# Shaping a nanobody interface with ribonuclease HII

A surface that mixes exposed hydrophobic side chains with charged ones poses a double problem: a binder must cover the oily groups without leaving their polar neighbors short of hydrogen bonds. The largely helical site on ribonuclease HII from Cyanophyceae studied here was of this kind. All structures and binding outcomes below were computed, with no affinity measurements behind them.

Target sequence: MPITPTLEQESRLWQQGLSRVAGVDEVGRGCWAGPVVAAAVVLPPGLAQADQIPLVRDSKTLNARQRQALAPQIMSQCLRWGLGLATVTEIDWLNIQQATYLAMQRALEQVTPWDYALVDGTLSAKTNLGGAWQAIVRGDTQCYSIACAAILAKVSRDQWLSHLGHRYPEYGWERNKGYGTREHQQALQRLGVTPWHRQSFGPIRAIGFGRGKGEPDRC

Starting nanobody: QVQLVESGGGLVQAGGSLRLSCAASGFTIYTYAMAWYRQAPGKEREWVAAIVSSLGVTRYADSVKGRFTISRDNAKNTVYLQMNSLKPEDTAVYYCNVQLFRPGLRVESYWGQGTQVTVSA

Co-folded model of the target and the binder:
Amino acid sequence: MPITPTLEQESRLWQQGLSRVAGVDEVGRGCWAGPVVAAAVVLPPGLAQADQIPLVRDSKTLNARQRQALAPQIMSQCLRWGLGLATVTEIDWLNIQQATYLAMQRALEQVTPWDYALVDGTLSAKTNLGGAWQAIVRGDTQCYSIACAAILAKVSRDQWLSHLGHRYPEYGWERNKGYGTREHQQALQRLGVTPWHRQSFGPIRAIGFGRGKGEPDRC
Amino acid sequence: QVQLVESGGGLVQAGGSLRLSCAASGFTIYTYAMAWYRQAPGKEREWVAAIVSSLGVTRYADSVKGRFTISRDNAKNTVYLQMNSLKPEDTAVYYCNVQLFRPGLRVESYWGQGTQVTVSA
Repeated sequence: MPITPTLEQESRLWQQGLSRVAGVDEVGRGCWAGPVVAAAVVLPPGLAQADQIPLVRDSKTLNARQRQALAPQIMSQCLRWGLGLATVTEIDWLNIQQATYLAMQRALEQVTPWDYALVDGTLSAKTNLGGAWQAIVRGDTQCYSIACAAILAKVSRDQWLSHLGHRYPEYGWERNKGYGTREHQQALQRLGVTPWHRQSFGPIRAIGFGRGKGEPDRC
Repeated sequence: QVQLVESGGGLVQAGGSLRLSCAASGFTIYTYAMAWYRQAPGKEREWVAAIVSSLGVTRYADSVKGRFTISRDNAKNTVYLQMNSLKPEDTAVYYCNVQLFRPGLRVESYWGQGTQVTVSA
């Protein structure tokens, strides 16, 4: 049976009197270039299944045009929504897992106040997100609010990478969004790394150091 | 107005210690990655250490591990760099840095003016 996100977890929390439930997801953990981005989405309490936007589902099953069309609909449905990021520098300083938590913290700060967070994936129980939370494995396929957050994060990060790709057109970022495609790998071999490459990632370390320490990230 | 002000630099003999301070204003340091960098004459600026208070995480460049300790006092909105067992190659201007995040996924980087550390043989 296909897995479609529902409001079951959100409704359980709403029935407990937690009216501001945030769904959280991130995008870009596996990329060779660019930031990791998270989104937080707070839906109106008591939102009915009939009011779910029909195409909201795992962002991997949607094309870019579908995601772009859904994003404004999701934004208009939310009480609040927010984005956060962790820079390439922060990823290299910390590691990708800690940088992802930081992006999530930053997204949740944009939707303050919130009562409870439903967070995609697995997190250490000790992770501080600024309030009460629980992890939902494959949450973007189970929780409607997480699926909404996944789409907002993906659309936003893709736009960011497309803008940056105009400055560095040879790496194919407008198409590959910083992932390690053949085009991206070939550009790295020919031209080397840029300040936007994640120096801590294996494929980038193998090519060499291109990002100057001390240079700020700018988008 | 975001501002970072470094202090605590000076002249010290090899093997000595110094404690640098970076006082921040215009933002609260708690969820931001605060970092120390240094730049020796004729060399590129290099990263030294970073702290993220909200995650309880610190990181160090290999050249300073075991000798330098980054810390913070959130109530004073200040980050510190305790430098022990100083060597002449630690001689540099030390800078504090933060990257602030604004709506729309924009990042702004701010630097202090720097504080000179000179380690004599």

Residues are numbered sequentially along each chain, not by an antibody scheme. Each trial made substitutions in the reference, the best nanobody up to that point, within its binding loops CDR1, CDR2 and CDR3. Because substitutions came in groups, their individual effects could only be inferred.

## Around target Trp93 and Leu94

Trial 1 combined V57Y and R59L in CDR2. Binder Val57 had grazed target Leu94 and Gln98, while binder Arg59 had packed against Leu94 and hydrogen-bonded to its backbone. Predicted affinity fell. The tyrosine lay more fully against Leu94 and Gln98, and the new leucine met target Trp93, but the hydrogen bond vanished and binder Val52 left Leu94. The added packing apparently did not repay these losses.

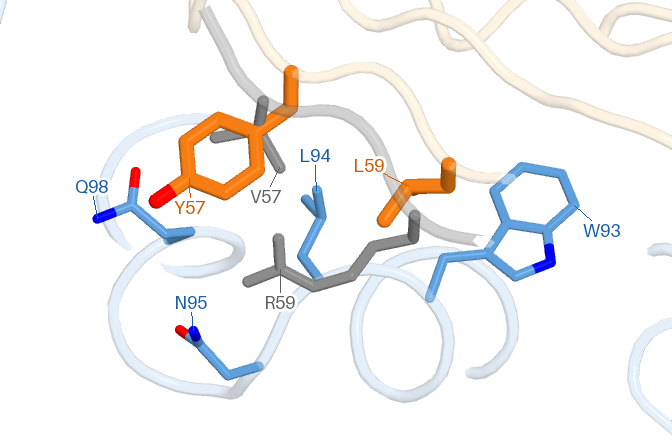
R59L and V57Y beside target Trp93, Leu94, Asn95 and Gln98, with old side chains gray, new ones orange and target residues blue. Here and below, any dashes link polar atoms that lie close in one sampled model; the description keeps to bonds found in a majority of the models.

Trial 2 paired A50K in CDR2 with N97S in CDR3. The alanine had rested against target Trp93, which the asparagine only brushed. The variant underperformed in silico. It could not be placed reliably on the target, though a long, charged lysine plausibly fitted poorly where a methyl group had met the indole ring.

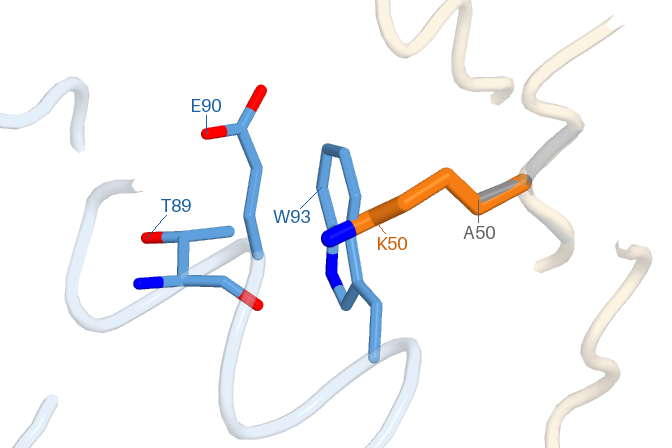
A50K, laid onto the reference pose, near target Thr89, Glu90 and Trp93.

## The target's Gln105–Glu109 helix and its surroundings

Trial 3 changed each loop, with T31Y, S54H and V107F. Binder Thr31 had hydrogen-bonded to target Arg106 and Glu109, and binder Ser54 to target Gln105; the CDR3 valine had touched target Leu85 and Thr87. Predicted affinity fell sharply. No dependable pose emerged, but every replacement was bulkier, making crowding a reasonable guess.

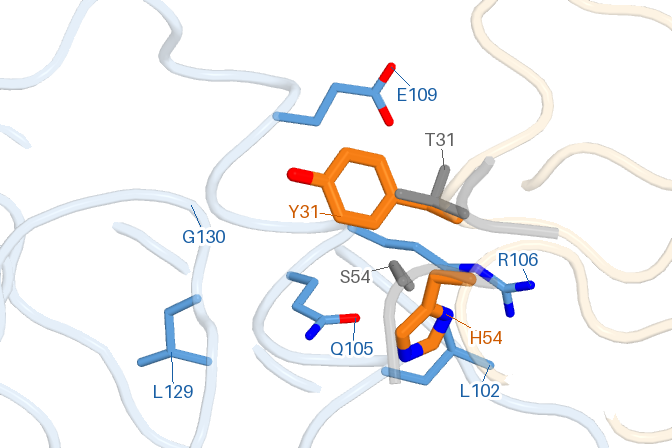
T31Y and S54H with target Leu102, Gln105, Arg106 and Glu109.

Trial 4 introduced L55I in CDR2 and L105I in CDR3. Binder Leu55 had covered target Gln98, Leu102 and Gln105, while binder Leu105 had nestled among target Val37, Leu83, Leu85, Ser156 and Trp160. The pair was predicted to impair binding, and the new contacts were uncertain. Isoleucine branches closer to the backbone than leucine, so shape may have mattered at either position.

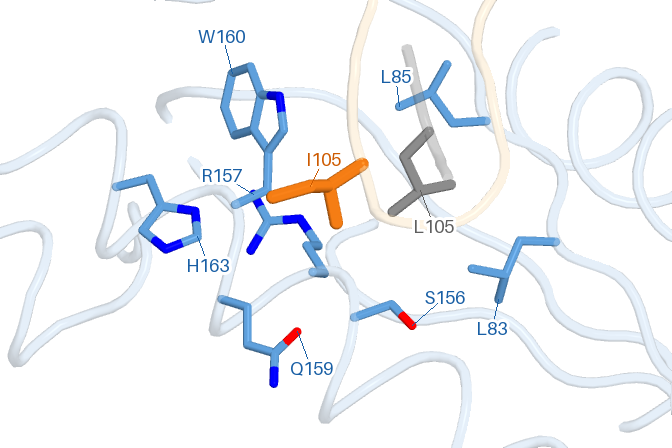
L105I among target Leu83, Leu85, Ser156 and Trp160.

Trial 5 made T31S in CDR1 and F101P in CDR3. Besides its hydrogen bonds, the threonine had packed against target Glu109; the phenylalanine had lain on target Leu85 and Arg106. Predicted affinity was essentially unchanged, and the reference stayed. Serine kept the backbone hydrogen bond to Arg106, and proline still touched that residue. Binder Gln99 lost its bond to target Thr87 but settled against target Glu90 and Trp93, perhaps offsetting the lost contacts.

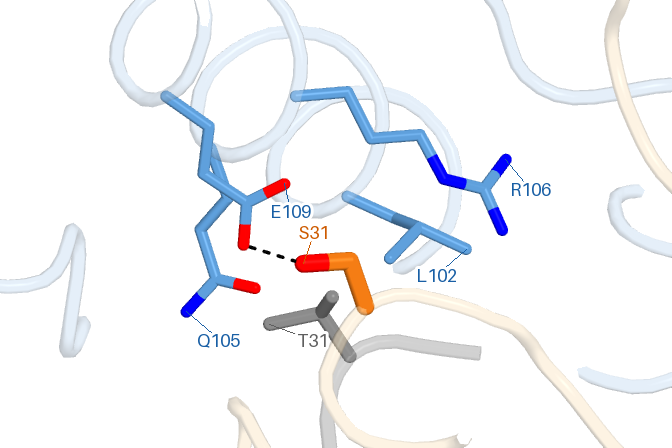
T31S beside target Leu102, Gln105, Arg106 and Glu109.

## The rim near target Gln98 and Asn128

Trial 6 joined Y30N in CDR1 to V57I in CDR2. Both original residues had made only glancing contact, the tyrosine with target Asn128 and the valine with target Leu94 and Gln98. By the model, the variant was less likely to bind. Its pose was uncertain, and such slight contacts did not explain the decline.

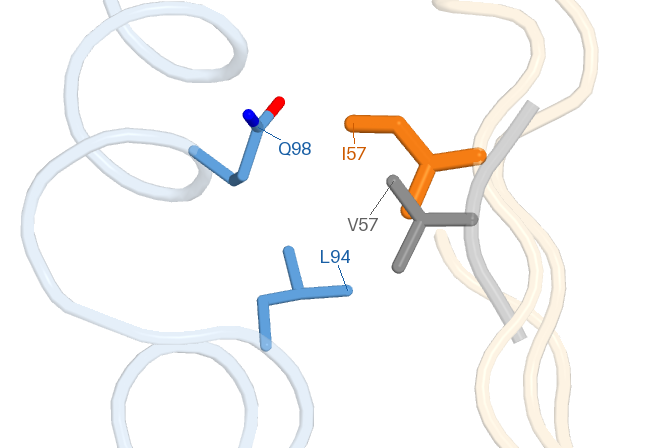
V57I next to target Leu94 and Gln98.

Trial 7 repeated Y30N, now with P103I in CDR3, where the proline had no persistent target contact. This variant also underperformed in silico and lacked a trustworthy pose. The shared Y30N fell under suspicion, although removing proline could also have loosened CDR3.

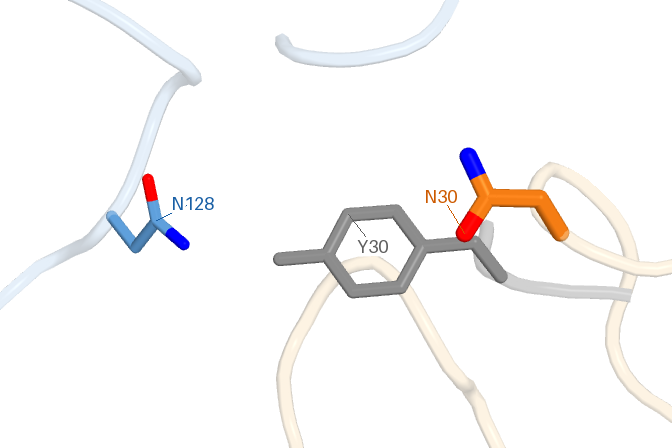
Y30N near target Asn128.

Trial 8 brought together A50I, L55H and F101Q, replacing residues that had touched, respectively, target Trp93, the patch around target Leu102, and target Leu85 and Arg106. Predicted binding held about level, and the substitutions were not kept. Isoleucine still met Trp93, although binder Ala33 lost that contact, and histidine lay against target Gln98, Tyr101 and Leu102. Glutamine hydrogen-bonded to the backbone of target Leu83 and Leu85, suggesting that polar contacts with this strand could stand in for aromatic packing.

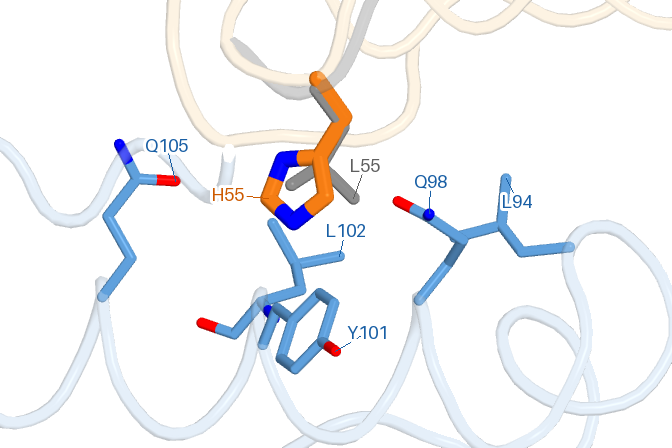
L55H with target Gln98, Tyr101, Leu102 and Gln105.

Trial 9 placed A50L and L55F at the same CDR2 positions, which had faced target Trp93 and the Leu102 patch. They were predicted to impair binding severely, and no reliable complex resulted. Since isoleucine and histidine had been tolerated there in trial 8, the particular shapes of the new side chains may have mattered more than enlargement alone.

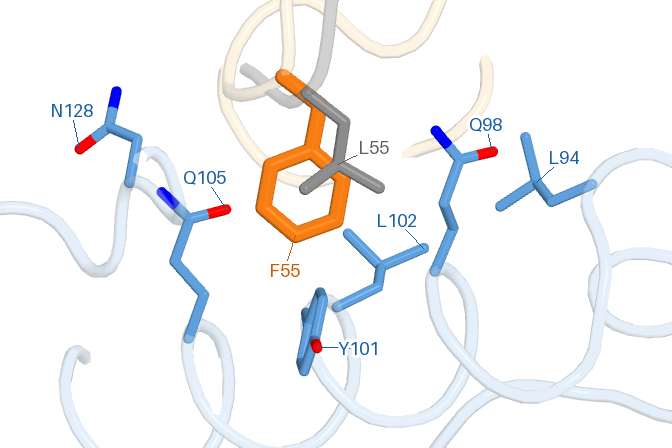
L55F near target Gln98, Tyr101, Leu102, Gln105 and Asn128.

Trial 10 altered CDR1 through Y30H, T31H and A35I. The tyrosine had skimmed target Asn128, the threonine had bonded to target Arg106 and Glu109, and the alanine had touched target Trp93. Predicted affinity fell, with the binding geometry unresolved. Taken with trials 3 and 5, this hinted that binder position 31 suited a small hydroxyl-bearing residue better than a ring.

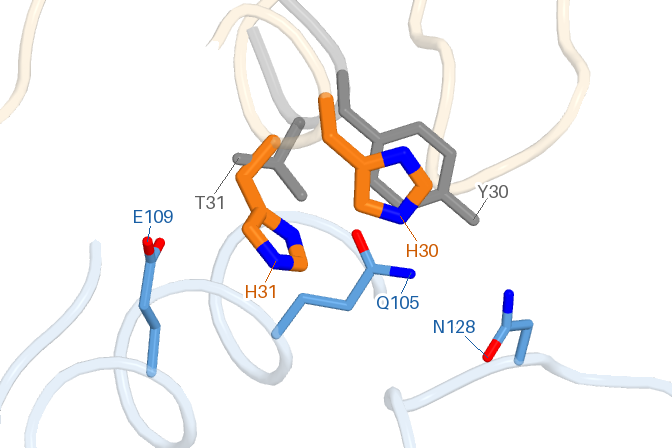
T31H and Y30H beside target Gln105, Glu109 and Asn128.

## Target Glu90, Glu109 and the Leu83–Leu85 strand

Trial 11 made Q99H, F101Y and E108D in CDR3. The glutamine had hydrogen-bonded to target Thr87, the phenylalanine had covered target Leu85 and Arg106, and the glutamate had no lasting target partner. Predicted affinity rose greatly, and this variant replaced the starting design as the reference.

Binder His99 packed against target Thr89, Glu90 and Trp93 and hydrogen-bonded to Glu90. Binder Tyr101 retained the phenylalanine's packing and added a hydrogen bond to the backbone of target Leu83, while binder Pro103 reached target Gln110. The new aspartate made no stable contact. The likeliest explanation was that both rings supplied packing and a polar partner together, though neither was tested alone.

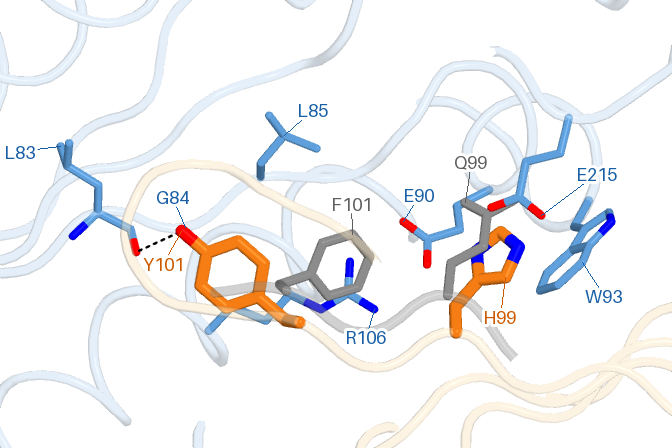
Q99H and F101Y with target Leu83, Gly84, Leu85, Glu90, Trp93 and Arg106.

Trial 12 added I29S in CDR1 and S109T in CDR3. The isoleucine had made no consistent target contact, whereas binder Ser109 had hydrogen-bonded to target Glu215. The variant outperformed the reference in silico and took its place. The Glu215 bond disappeared, but binder Ser29 and the backbone of binder Tyr30 now hydrogen-bonded to target Glu109. Engaging this helical glutamate probably outweighed a contact near the end of the target chain.

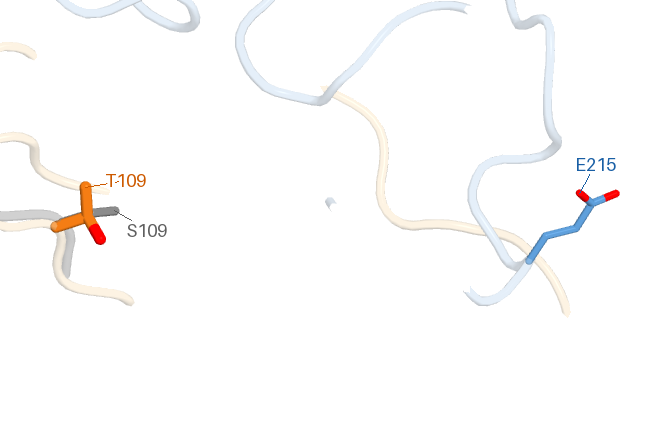
S109T beside target Glu215.

Trial 13 combined L55H and H99N. The leucine had spanned target Gln98, Tyr101, Leu102 and Gln105, and the histidine had engaged target Thr89, Glu90 and Trp93. The model judged binding less likely. Binder Asn99 kept a bond to Glu90 but lost Thr89. Binder His55 bonded to Gln105 and touched target Asn128, while binder Val52 left Leu102 and binder Ser54 lost its backbone hydrogen bonds. As L55H had been tolerated in trial 8, the cost may have come from H99N or from the different surrounding sequence.

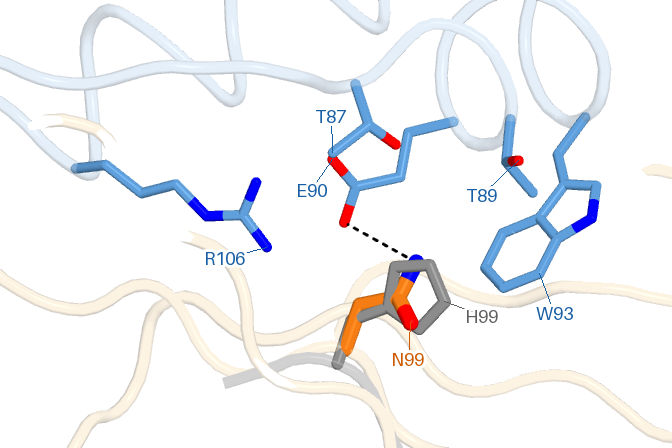
H99N among target Thr87, Thr89, Glu90, Trp93 and Arg106.

Trial 14 made Y30S and A33V in CDR1 and P103G in CDR3, whose original residues had packed against target Glu109, Trp93 and Gln110, respectively. Predicted affinity fell. Serine preserved the backbone bond to Glu109 without the packing, and glycine scarcely reached Gln110. Valine gained contact with target Glu90 and Leu102, but binder Val52 lost Leu102 and binder Tyr101 lost target Leu85. Lost packing and a more flexible CDR3 could both have contributed.

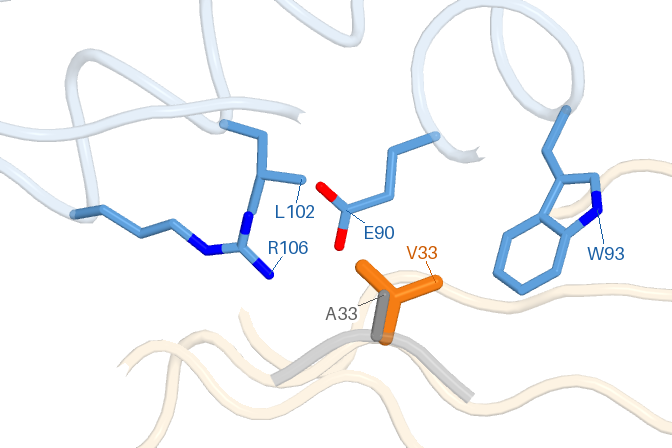
A33V with target Glu90, Trp93, Leu102 and Arg106.

Trial 15 introduced V57Q in CDR2 with N97M and H99A in CDR3. The valine had rested on target Gln98, the asparagine had grazed target Trp93, and the histidine had packed there while bonding to target Glu90. The variant underperformed by a wide margin in silico. Glutamine touched target Leu94, but neither methionine nor alanine held a target contact, and binder Tyr37 lost its hydrogen bond to Trp93. Removal of the histidine ring was the most plausible cause, consistent with trial 13.

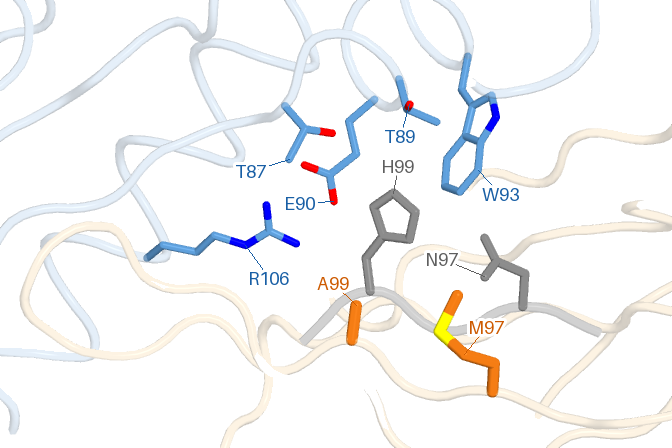
H99A and N97M near target Thr87, Thr89, Glu90 and Trp93.

## The interface as a whole

The best design came from trial 12. It carried I29S, Q99H, F101Y, E108D and S109T, had a confidently modelled interface, and far outperformed the starting nanobody in silico.

Final nanobody: QVQLVESGGGLVQAGGSLRLSCAASGFTSYTYAMAWYRQAPGKEREWVAAIVSSLGVTRYADSVKGRFTISRDNAKNTVYLQMNSLKPEDTAVYYCNVHLYRPGLRVDTYWGQGTQVTVSA

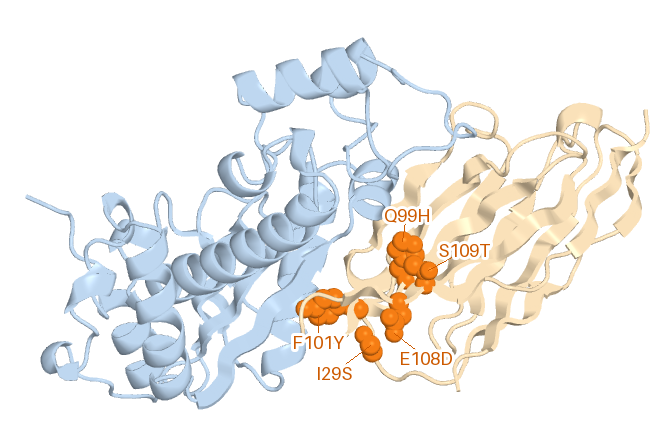
The final complex, with the target pale blue, the binder pale orange and side chains that differ from the start shown as orange spheres.

The predictions favored a binder that surrounded target Trp93 with small Ala33, Ala35 and Ala50 and the framework aromatics Tyr37 and Trp47. In CDR3 they favored rings able to hydrogen-bond, His99 toward target Glu90 and Tyr101 toward the backbone of target Leu83. Binder Leu55 and Leu105 covered the hydrophobic patches around target Leu102 and Trp160. The binder's small hydroxyl residues answered the polar helix, Ser29 and Thr31 at target Glu109 and Ser54 at target Gln105, while binder Arg59 held the backbone of target Leu94.

The predictions disfavored combinations that put a ring at binder position 31, placed lysine or leucine at position 50, or replaced the binder's Tyr30, Val57, Pro103 or His99. Added bulk was generally unrewarded; the model preferred packing that came with a hydrogen bond to a nearby polar group.